# Fitting an antibody to the helices of Syd

The helical site on Syd protein (SUKH-2) from Marinococcus mixes hydrophobic side chains with charged ones. An antibody must cover the greasy parts without burying charges that lack a partner.

Target: MDNSALYDEIRLHVGLAHDYSITPEGFLHYVMNAFQKYWPHKDLISLYVNKWTHFEWQDGDVHPVFTKEMDIQNGLLLLADIERTVFCCSEEGMYHWMLPFYDNEIFAGGIIVSREADMKELEKEEVWLLEEIMSFINAKLPNYM

Starting antibody Fv: VH: QVQLQESGPGLVKPSETLSLTCTVSGFMDSFSTYHWVRQAPGKGLEWLGVIFKRGSALYNTPFTSRLTISVDTSKNQFSLKLSSVTAADTAVYYCARYEPPEGDHWGQGTLVTVSS VL: EIVLTQSPDFQSVTPKEKVTITCRASQSVIDFLHWYQQKPDQSPKLLIKHASILESGIPSRFSGSGSGTDFTLTINSLEAEDAATYYCQQFVHLKSTFGQGTKLEIK

Computed backbone of the complex, before any changes:
Amino acid sequence: MDNSALYDEIRLHVGLAHDYSITPEGFLHYVMNAFQKYWPHKDLISLYVNKWTHFEWQDGDVHPVFTKEMDIQNGLLLLADIERTVFCCSEEGMYHWMLPFYDNEIFAGGIIVSREADMKELEKEEVWLLEEIMSFINAKLPNYM
Amino acid sequence: QVQLQESGPGLVKPSETLSLTCTVSGFMDSFSTYHWVRQAPGKGLEWLGVIFKRGSALYNTPFTSRLTISVDTSKNQFSLKLSSVTAADTAVYYCARYEPPEGDHWGQGTLVTVSS
Amino acid sequence: EIVLTQSPDFQSVTPKEKVTITCRASQSVIDFLHWYQQKPDQSPKLLIKHASILESGIPSRFSGSGSGTDFTLTINSLEAEDAATYYCQQFVHLKSTFGQGTKLEIK
């Protein structure tokens, strides 16, 4: 199956995440499952949520750079408050793409896609898919209040 | 509430192209799926294919050489073209959209008859 | 290709009886299976999504169960309005398929 077909499988199953859950945590869990199942690369995919005093790992791969609890003042996460788009950074020998999401304008967390920096960066089509996933989460997450 | 409406000719001559359009009320989104399904008289439902807003489409295997599904996002429409039709293509054609959690939405269906 | 086989093809039923309809997949579809009801000259109507989740507005007498390859639609205490044709649909991948249908009629 080529990558274009796998990206469409991601769209199908991410779109179905609403069917499985009545809570925001459950919704994000099913989005993560769909994403990880069909993502065609050996990237790490991790979910963090804002817990007031820190970001906390909730689902996905255990991240080698970002611990289970992260300080909210981490510079990577400050960029999430400024940008409502997928952004990329380098940290500790890895590339990271951050998909920030919000609950009624409050930064609620993010999905981090990471790969070793000796791999090539994600291509434009892949970044666009990440932006579509981020936009979908942001459009649907407020419905769980 | 999302509503779908099929439109197009109800009569098509053999060997010509069957062409239908589905109009979606509201907006199309990236993770909803937009489907064509048909039902020959007295028969069951037959899935024809699916398209995303982005324009990627996938077809039921017997139709891959004859079927094209397309989307026009500026008009909130997706369309079906089935070439080289025969009497076996006479059916009610449904368009459908699946968007969780609101579930699926079906048009009312349009009968297309292939006859000289 | 995933083939869905429903059983029975046809059943004549008495009101207030419990009715079961089965759907068997040729390979695992996990829980990515929908159930539809179709009355004459109407569009299909979603009853059950993801094998067991009742769609909003559907009466509680309808229920679904199963996973993998074997699925069941149950109507507890059939009502006259439930006379229709019922279809299962798999969507574990983008290439979807329908079962051949089960027609329920009132005795």

All structures and outcomes here come from computational assessment of the interface, not from experiments. Numbering is sequential along each chain. Antibody residues are marked VH or VL, and unmarked residues belong to Syd. Each variant is compared with the parent sequence, the best design so far, and replaces it only if favored.

## Variant 1

Problem: The starting antibody has no reliable placement, so its contacts are unknown. How does VH F31Y + VL H50W fare?

Solution: The calculation disfavors it. Placement stays uncertain, leaving no contacts to explain why.

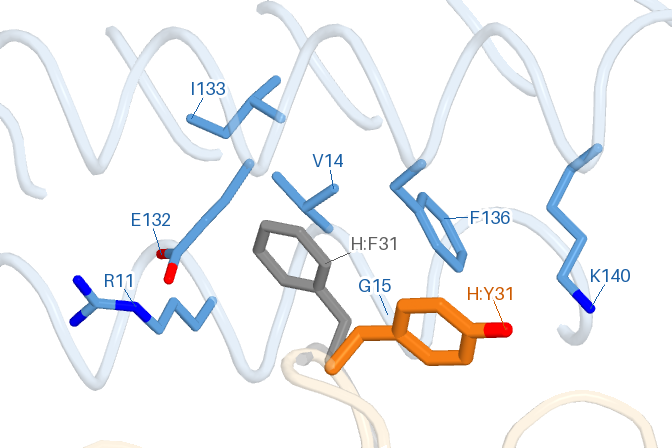
VH F31Y near Syd R11, E132 and F136, with the old side chain gray, the new orange and target residues blue. Each close-up shows one of several predicted models, with close polar atoms joined by dashes; some don't hold up in repeat predictions, and the text doesn't count them.

## Variant 2

Problem: VH F31N + VL I53N turns hydrophobic residues, their partners unknown, into amides. What follows?

Solution: This pair is also disfavored. The model settles on no trustworthy arrangement, so the cause is unclear.

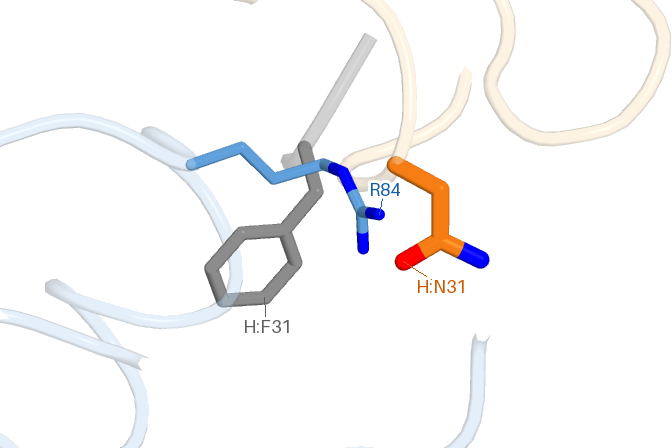
VH F31N near Syd R84, with the old binder laid onto the new pose.

## Variant 3

Problem: With contacts still unknown, what comes of shrinking one side chain and enlarging another in VL F32V + VL H50W?

Solution: The calculation favors the parent sequence. Again, the structure is too uncertain to supply a reason.

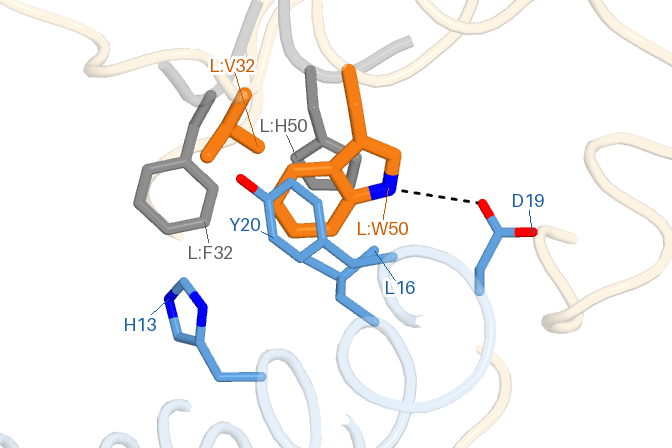
VL F32V + VL H50W beside Syd H13, L16, D19 and Y20.

## Variant 4

Problem: VH P101G removes a CDR-H3 proline with no established partner. How does glycine compare?

Solution: It is favored and carried forward. The antibody now docks convincingly, with the VH G101 backbone hydrogen-bonded to D19. Glycine offers flexibility and a backbone NH that proline lacks, and either may help.

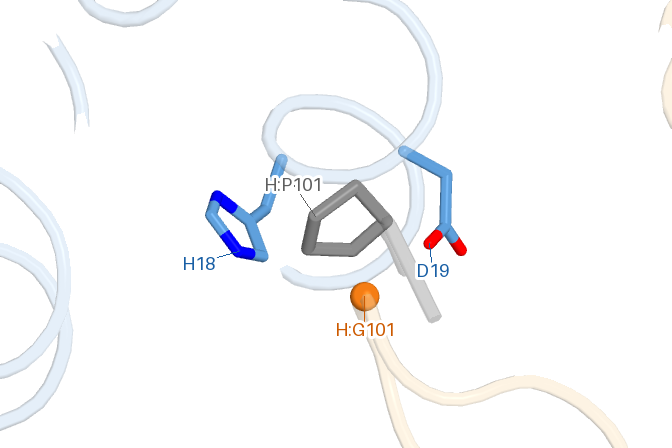
VH P101G beside Syd H18 and D19.

## Variant 5

Problem: In CDR-L1, VL I30 has no lasting contact, while VL F32 rests against H13, L16 and Y20. What does VL I30E + VL F32L do?

Solution: The calculation favors it, and both swaps stay. VL E30 forms a salt bridge with K37, VL L32 keeps the L16 contact, and framework residue VL K49 gains a bridge to D19. Charge pairing plausibly helps, though this variant cannot separate the swaps.

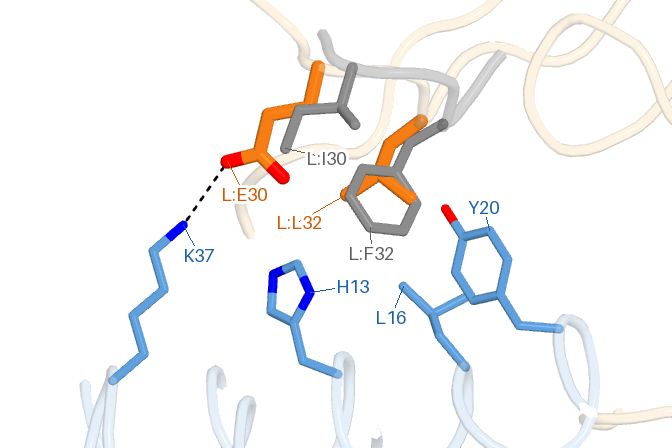
VL I30E + VL F32L with Syd H13, L16, Y20 and K37.

## Variant 6

Problem: VH S30 in CDR-H1 meets E132, and VH F52 in CDR-H2 lies against D8 and R11. How does VH S30Q + VH F52N rank?

Solution: It is strongly disfavored, and the docking becomes unreliable. Lost aromatic packing, crowding by glutamine, or both could be responsible.

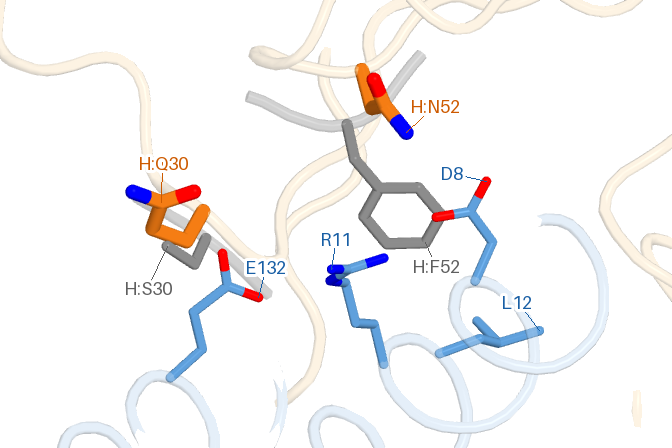
VH S30Q + VH F52N with Syd D8, R11, L12 and E132.

## Variant 7

Problem: VH P100 in CDR-H3 sits against G15 and F136. What happens with VH P100W?

Solution: The calculation disfavors it heavily, and no dependable placement remains. Lacking a side chain, G15 allows a close approach that tryptophan probably obstructs; proline may also shape the loop.

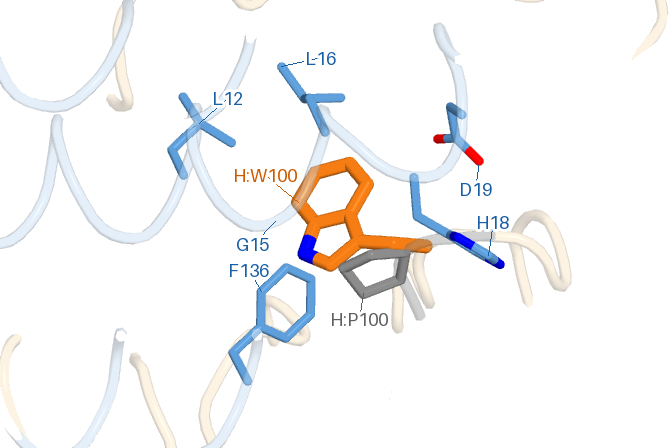
VH P100W among Syd G15, L16, H18 and F136.

## Variant 8

Problem: VL F91 in CDR-L3 contacts L16. Does the hydroxyl added by VL F91Y matter?

Solution: The calculation is roughly indifferent, so phenylalanine stays. Tyrosine only grazes L12 and L16, and its hydroxyl apparently adds little beside these leucines.

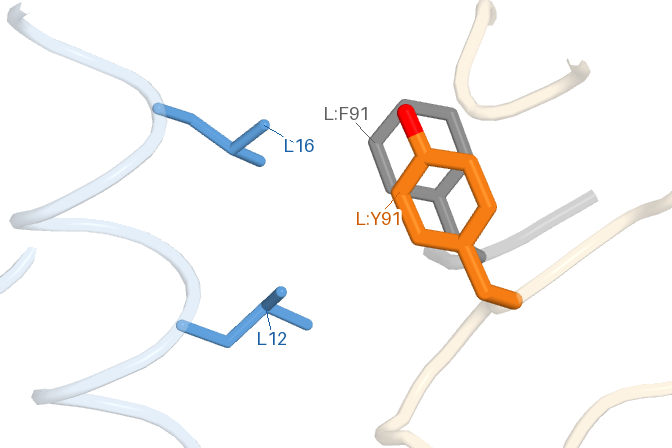
VL F91Y beside Syd L12 and L16.

## Variant 9

Problem: VH R54 in CDR-H2 leans on W128 and forms a salt bridge with E132, close to positively charged R11. VL L32 touches L16. What of VH R54N + VL L32T?

Solution: This variant is disfavored. VH N54 merely brushes R11, and VL T32 hydrogen-bonds to Y20. VL K49 and VL H50 lose their bonds to D19, and VL H50 leaves L16. The losses probably outweigh any relief from repulsion.

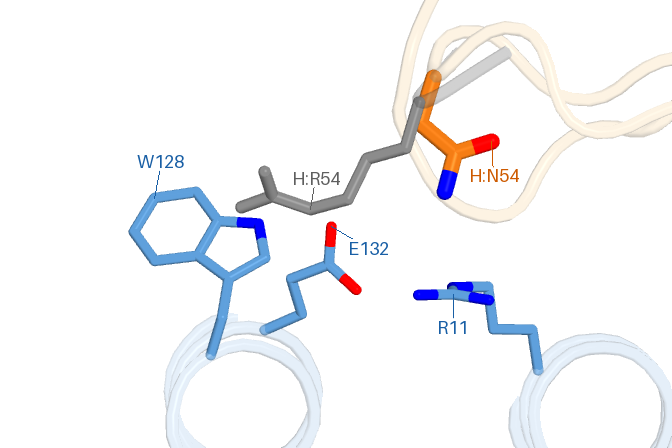
VH R54N with Syd R11, W128 and E132.

## Variant 10

Problem: VH Y98 in CDR-H3 packs against and hydrogen-bonds to D19, while VL H93 in CDR-L3 bonds to E9. How does VH Y98N + VL H93R compare?

Solution: The calculation disfavors it. VH N98 has no stable partner, and VL R93 lies against M1 instead of pairing with E9. Asparagine is probably too short to reach D19, though either swap could carry the cost.

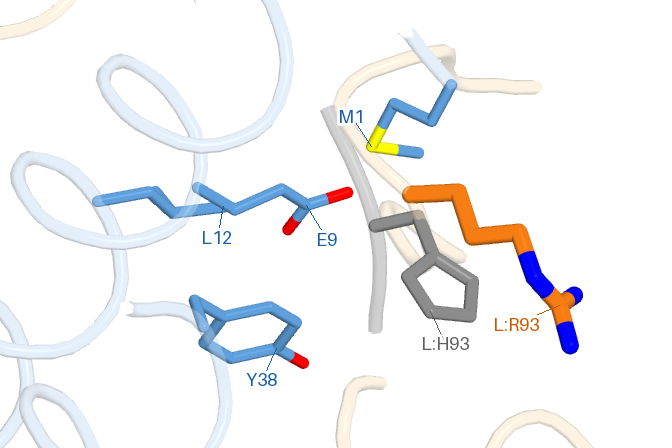
VL H93R with Syd M1, E9, L12 and Y38.

## Variant 11

Problem: VL I53 in CDR-L2 grazes D19. VL L94 in CDR-L3 contacts D8, E9 and L12, its backbone hydrogen-bonded to E9. What follows from VL I53L + VL L94F?

Solution: The pair is disfavored by a wide margin. VL L53 still grazes D19, but VL F94 retains only D8. This hints that a rigid ring fits poorly, although neither swap is tested alone.

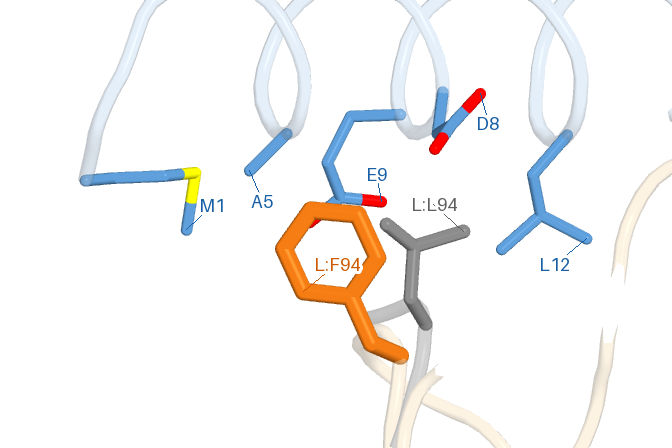
VL L94F near Syd D8, E9 and L12.

## Variant 12

Problem: What if that leucine, against D8, E9 and L12, gives way to a positive charge in VL L94R?

Solution: Neither is clearly favored, and leucine remains. Arginine keeps those neighbors, adds A5 and forms a salt bridge with E9 in place of the backbone bond. The VH S56 backbone bonds to D8, while VL H50 leaves L16. Gains and losses seem to cancel.

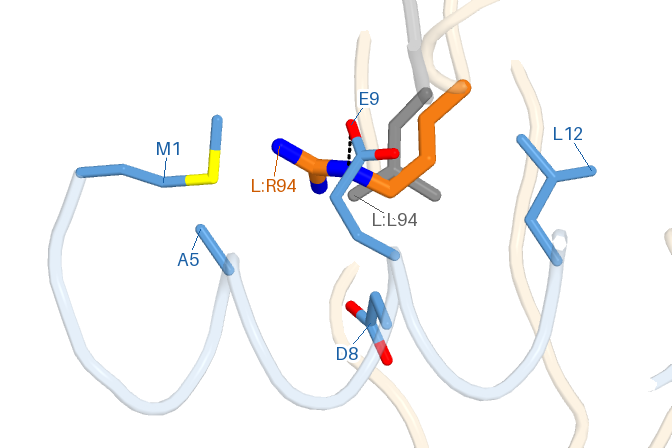
VL L94R near Syd A5, D8, E9 and L12.

## Variant 13

Problem: VH L58 in CDR-H2 lacks a consistent partner, and VL D31 in CDR-L1 touches and hydrogen-bonds to Y20. How does VH L58Y + VL D31N fare?

Solution: The calculation strongly favors it, and both swaps enter the parent sequence. VH Y58 covers A5 and D8 and hydrogen-bonds to D8. VL N31 preserves the Y20 contacts, while VL L94 shifts from L12 to A5. Tyrosine's reach is a plausible reason, but removing the aspartate's charge may also contribute.

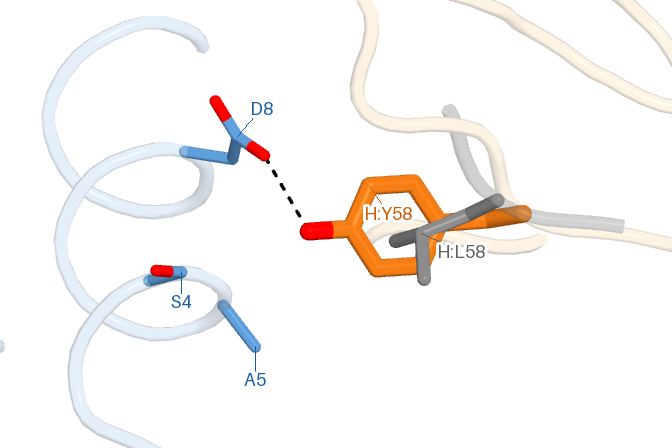
VH L58Y beside Syd S4, A5 and D8.

## Variant 14

Problem: VH F52 rests on D8 and R11, and the VH G101 backbone bonds to D19. What does VH F52Y + VH G101Y bring?

Solution: It is sharply disfavored. VH Y52 keeps its packing and adds a hydrogen bond to the D8 backbone. However, VH Y101 trades the D19 bond for contact with H18, and VL F91 loses L12. Added bulk may displace CDR-H3, though the swaps' effects are not separated.

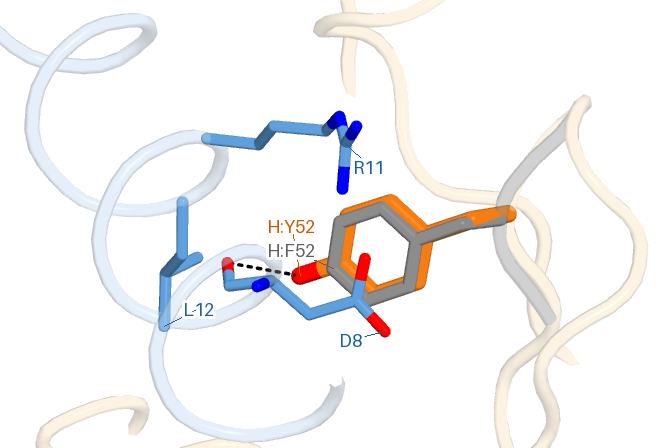
VH F52Y with Syd D8, R11 and L12.

## Variant 15

Problem: VH R54, still near R11, now pairs with D8 and E125 and bonds to the S4 backbone. VH P100 touches G15. How does VH R54W + VH P100T rank?

Solution: The parent sequence is favored. VH W54 meets W128 and hydrogen-bonds to E132, while VH T100 touches G15 and H18 and bonds to the G15 backbone. VL H93 gains a bond to Y38, and VH S30 loses its E132 packing. The new bonds may not repay the lost salt bridges and proline rigidity.

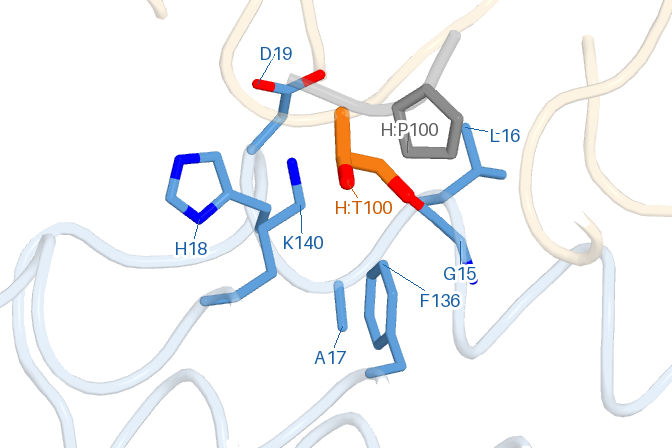
VH P100T near Syd G15, H18 and F136.

## Variant 16

Problem: VL L32 contacts L16. What does restoring phenylalanine with VL L32F do?

Solution: The calculation rates them about equal, so leucine stays. VL F32 covers H13 and L16, VH P100 reaches F136, and the VL L94 backbone bonds to E9. VL F91 moves from L12 to L16, while VL N31 loses its Y20 bond and VL K49 its D19 bridge. This apparently even trade suggests that VL I30E mattered more in variant 5, although the background differs.

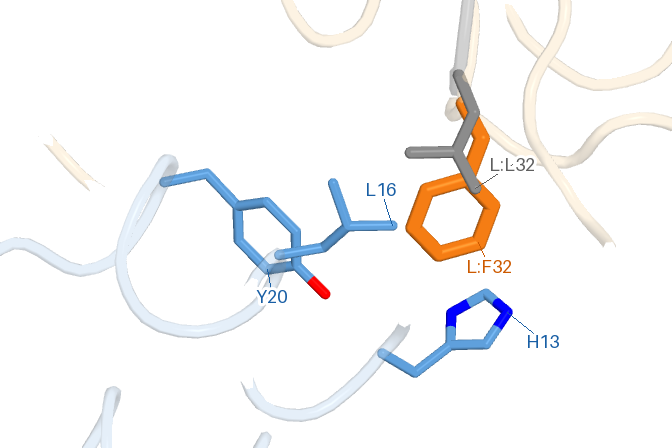
VL L32F beside Syd H13, L16 and Y20.

## What the predictions favor

The best design is variant 13, strongly favored over the start and confidently modelled. It carries VH L58Y + VH P101G + VL I30E + VL D31N + VL F32L.

Its sequence: VH: QVQLQESGPGLVKPSETLSLTCTVSGFMDSFSTYHWVRQAPGKGLEWLGVIFKRGSAYYNTPFTSRLTISVDTSKNQFSLKLSSVTAADTAVYYCARYEPGEGDHWGQGTLVTVSS VL: EIVLTQSPDFQSVTPKEKVTITCRASQSVENLLHWYQQKPDQSPKLLIKHASILESGIPSRFSGSGSGTDFTLTINSLEAEDAATYYCQQFVHLKSTFGQGTKLEIK

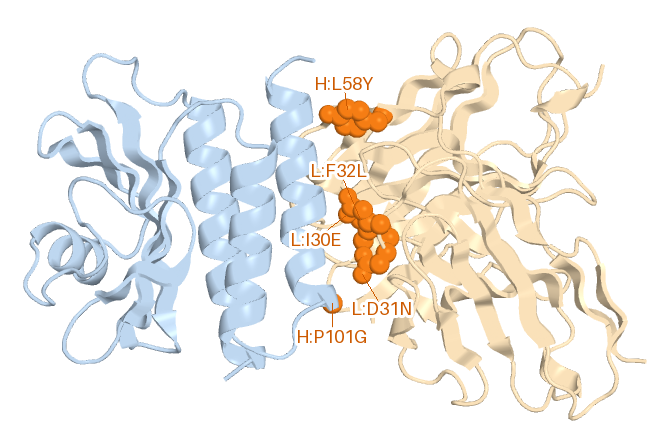
The final complex, with Syd pale blue, the antibody pale orange and side chains that differ from the start as orange spheres.

The predictions favor polar partners for Syd's charges. D19 is held by VH Y98, the VH G101 backbone, VL K49 and VL H50, and D8 by VH R54, VH S56 and VH Y58. Acidic VL E30 meets K37, VL H93 bonds to E9, and small VH S30 bonds to E132.

For packing, the model places aromatic VH F31 on V14, I133 and F136, VH F52 along D8 and R11, and compact VH P100 against G15. There is latitude at VL 32 (leucine or phenylalanine), VL 91 (phenylalanine or tyrosine) and VL 94 (leucine or arginine).

The clearest thing to avoid is tryptophan at VH 100. Paired swaps also argue, less directly, against bulk at VH 101, a ring at VL 94, and shortening VH F52, VH R54 or VH Y98 to asparagine.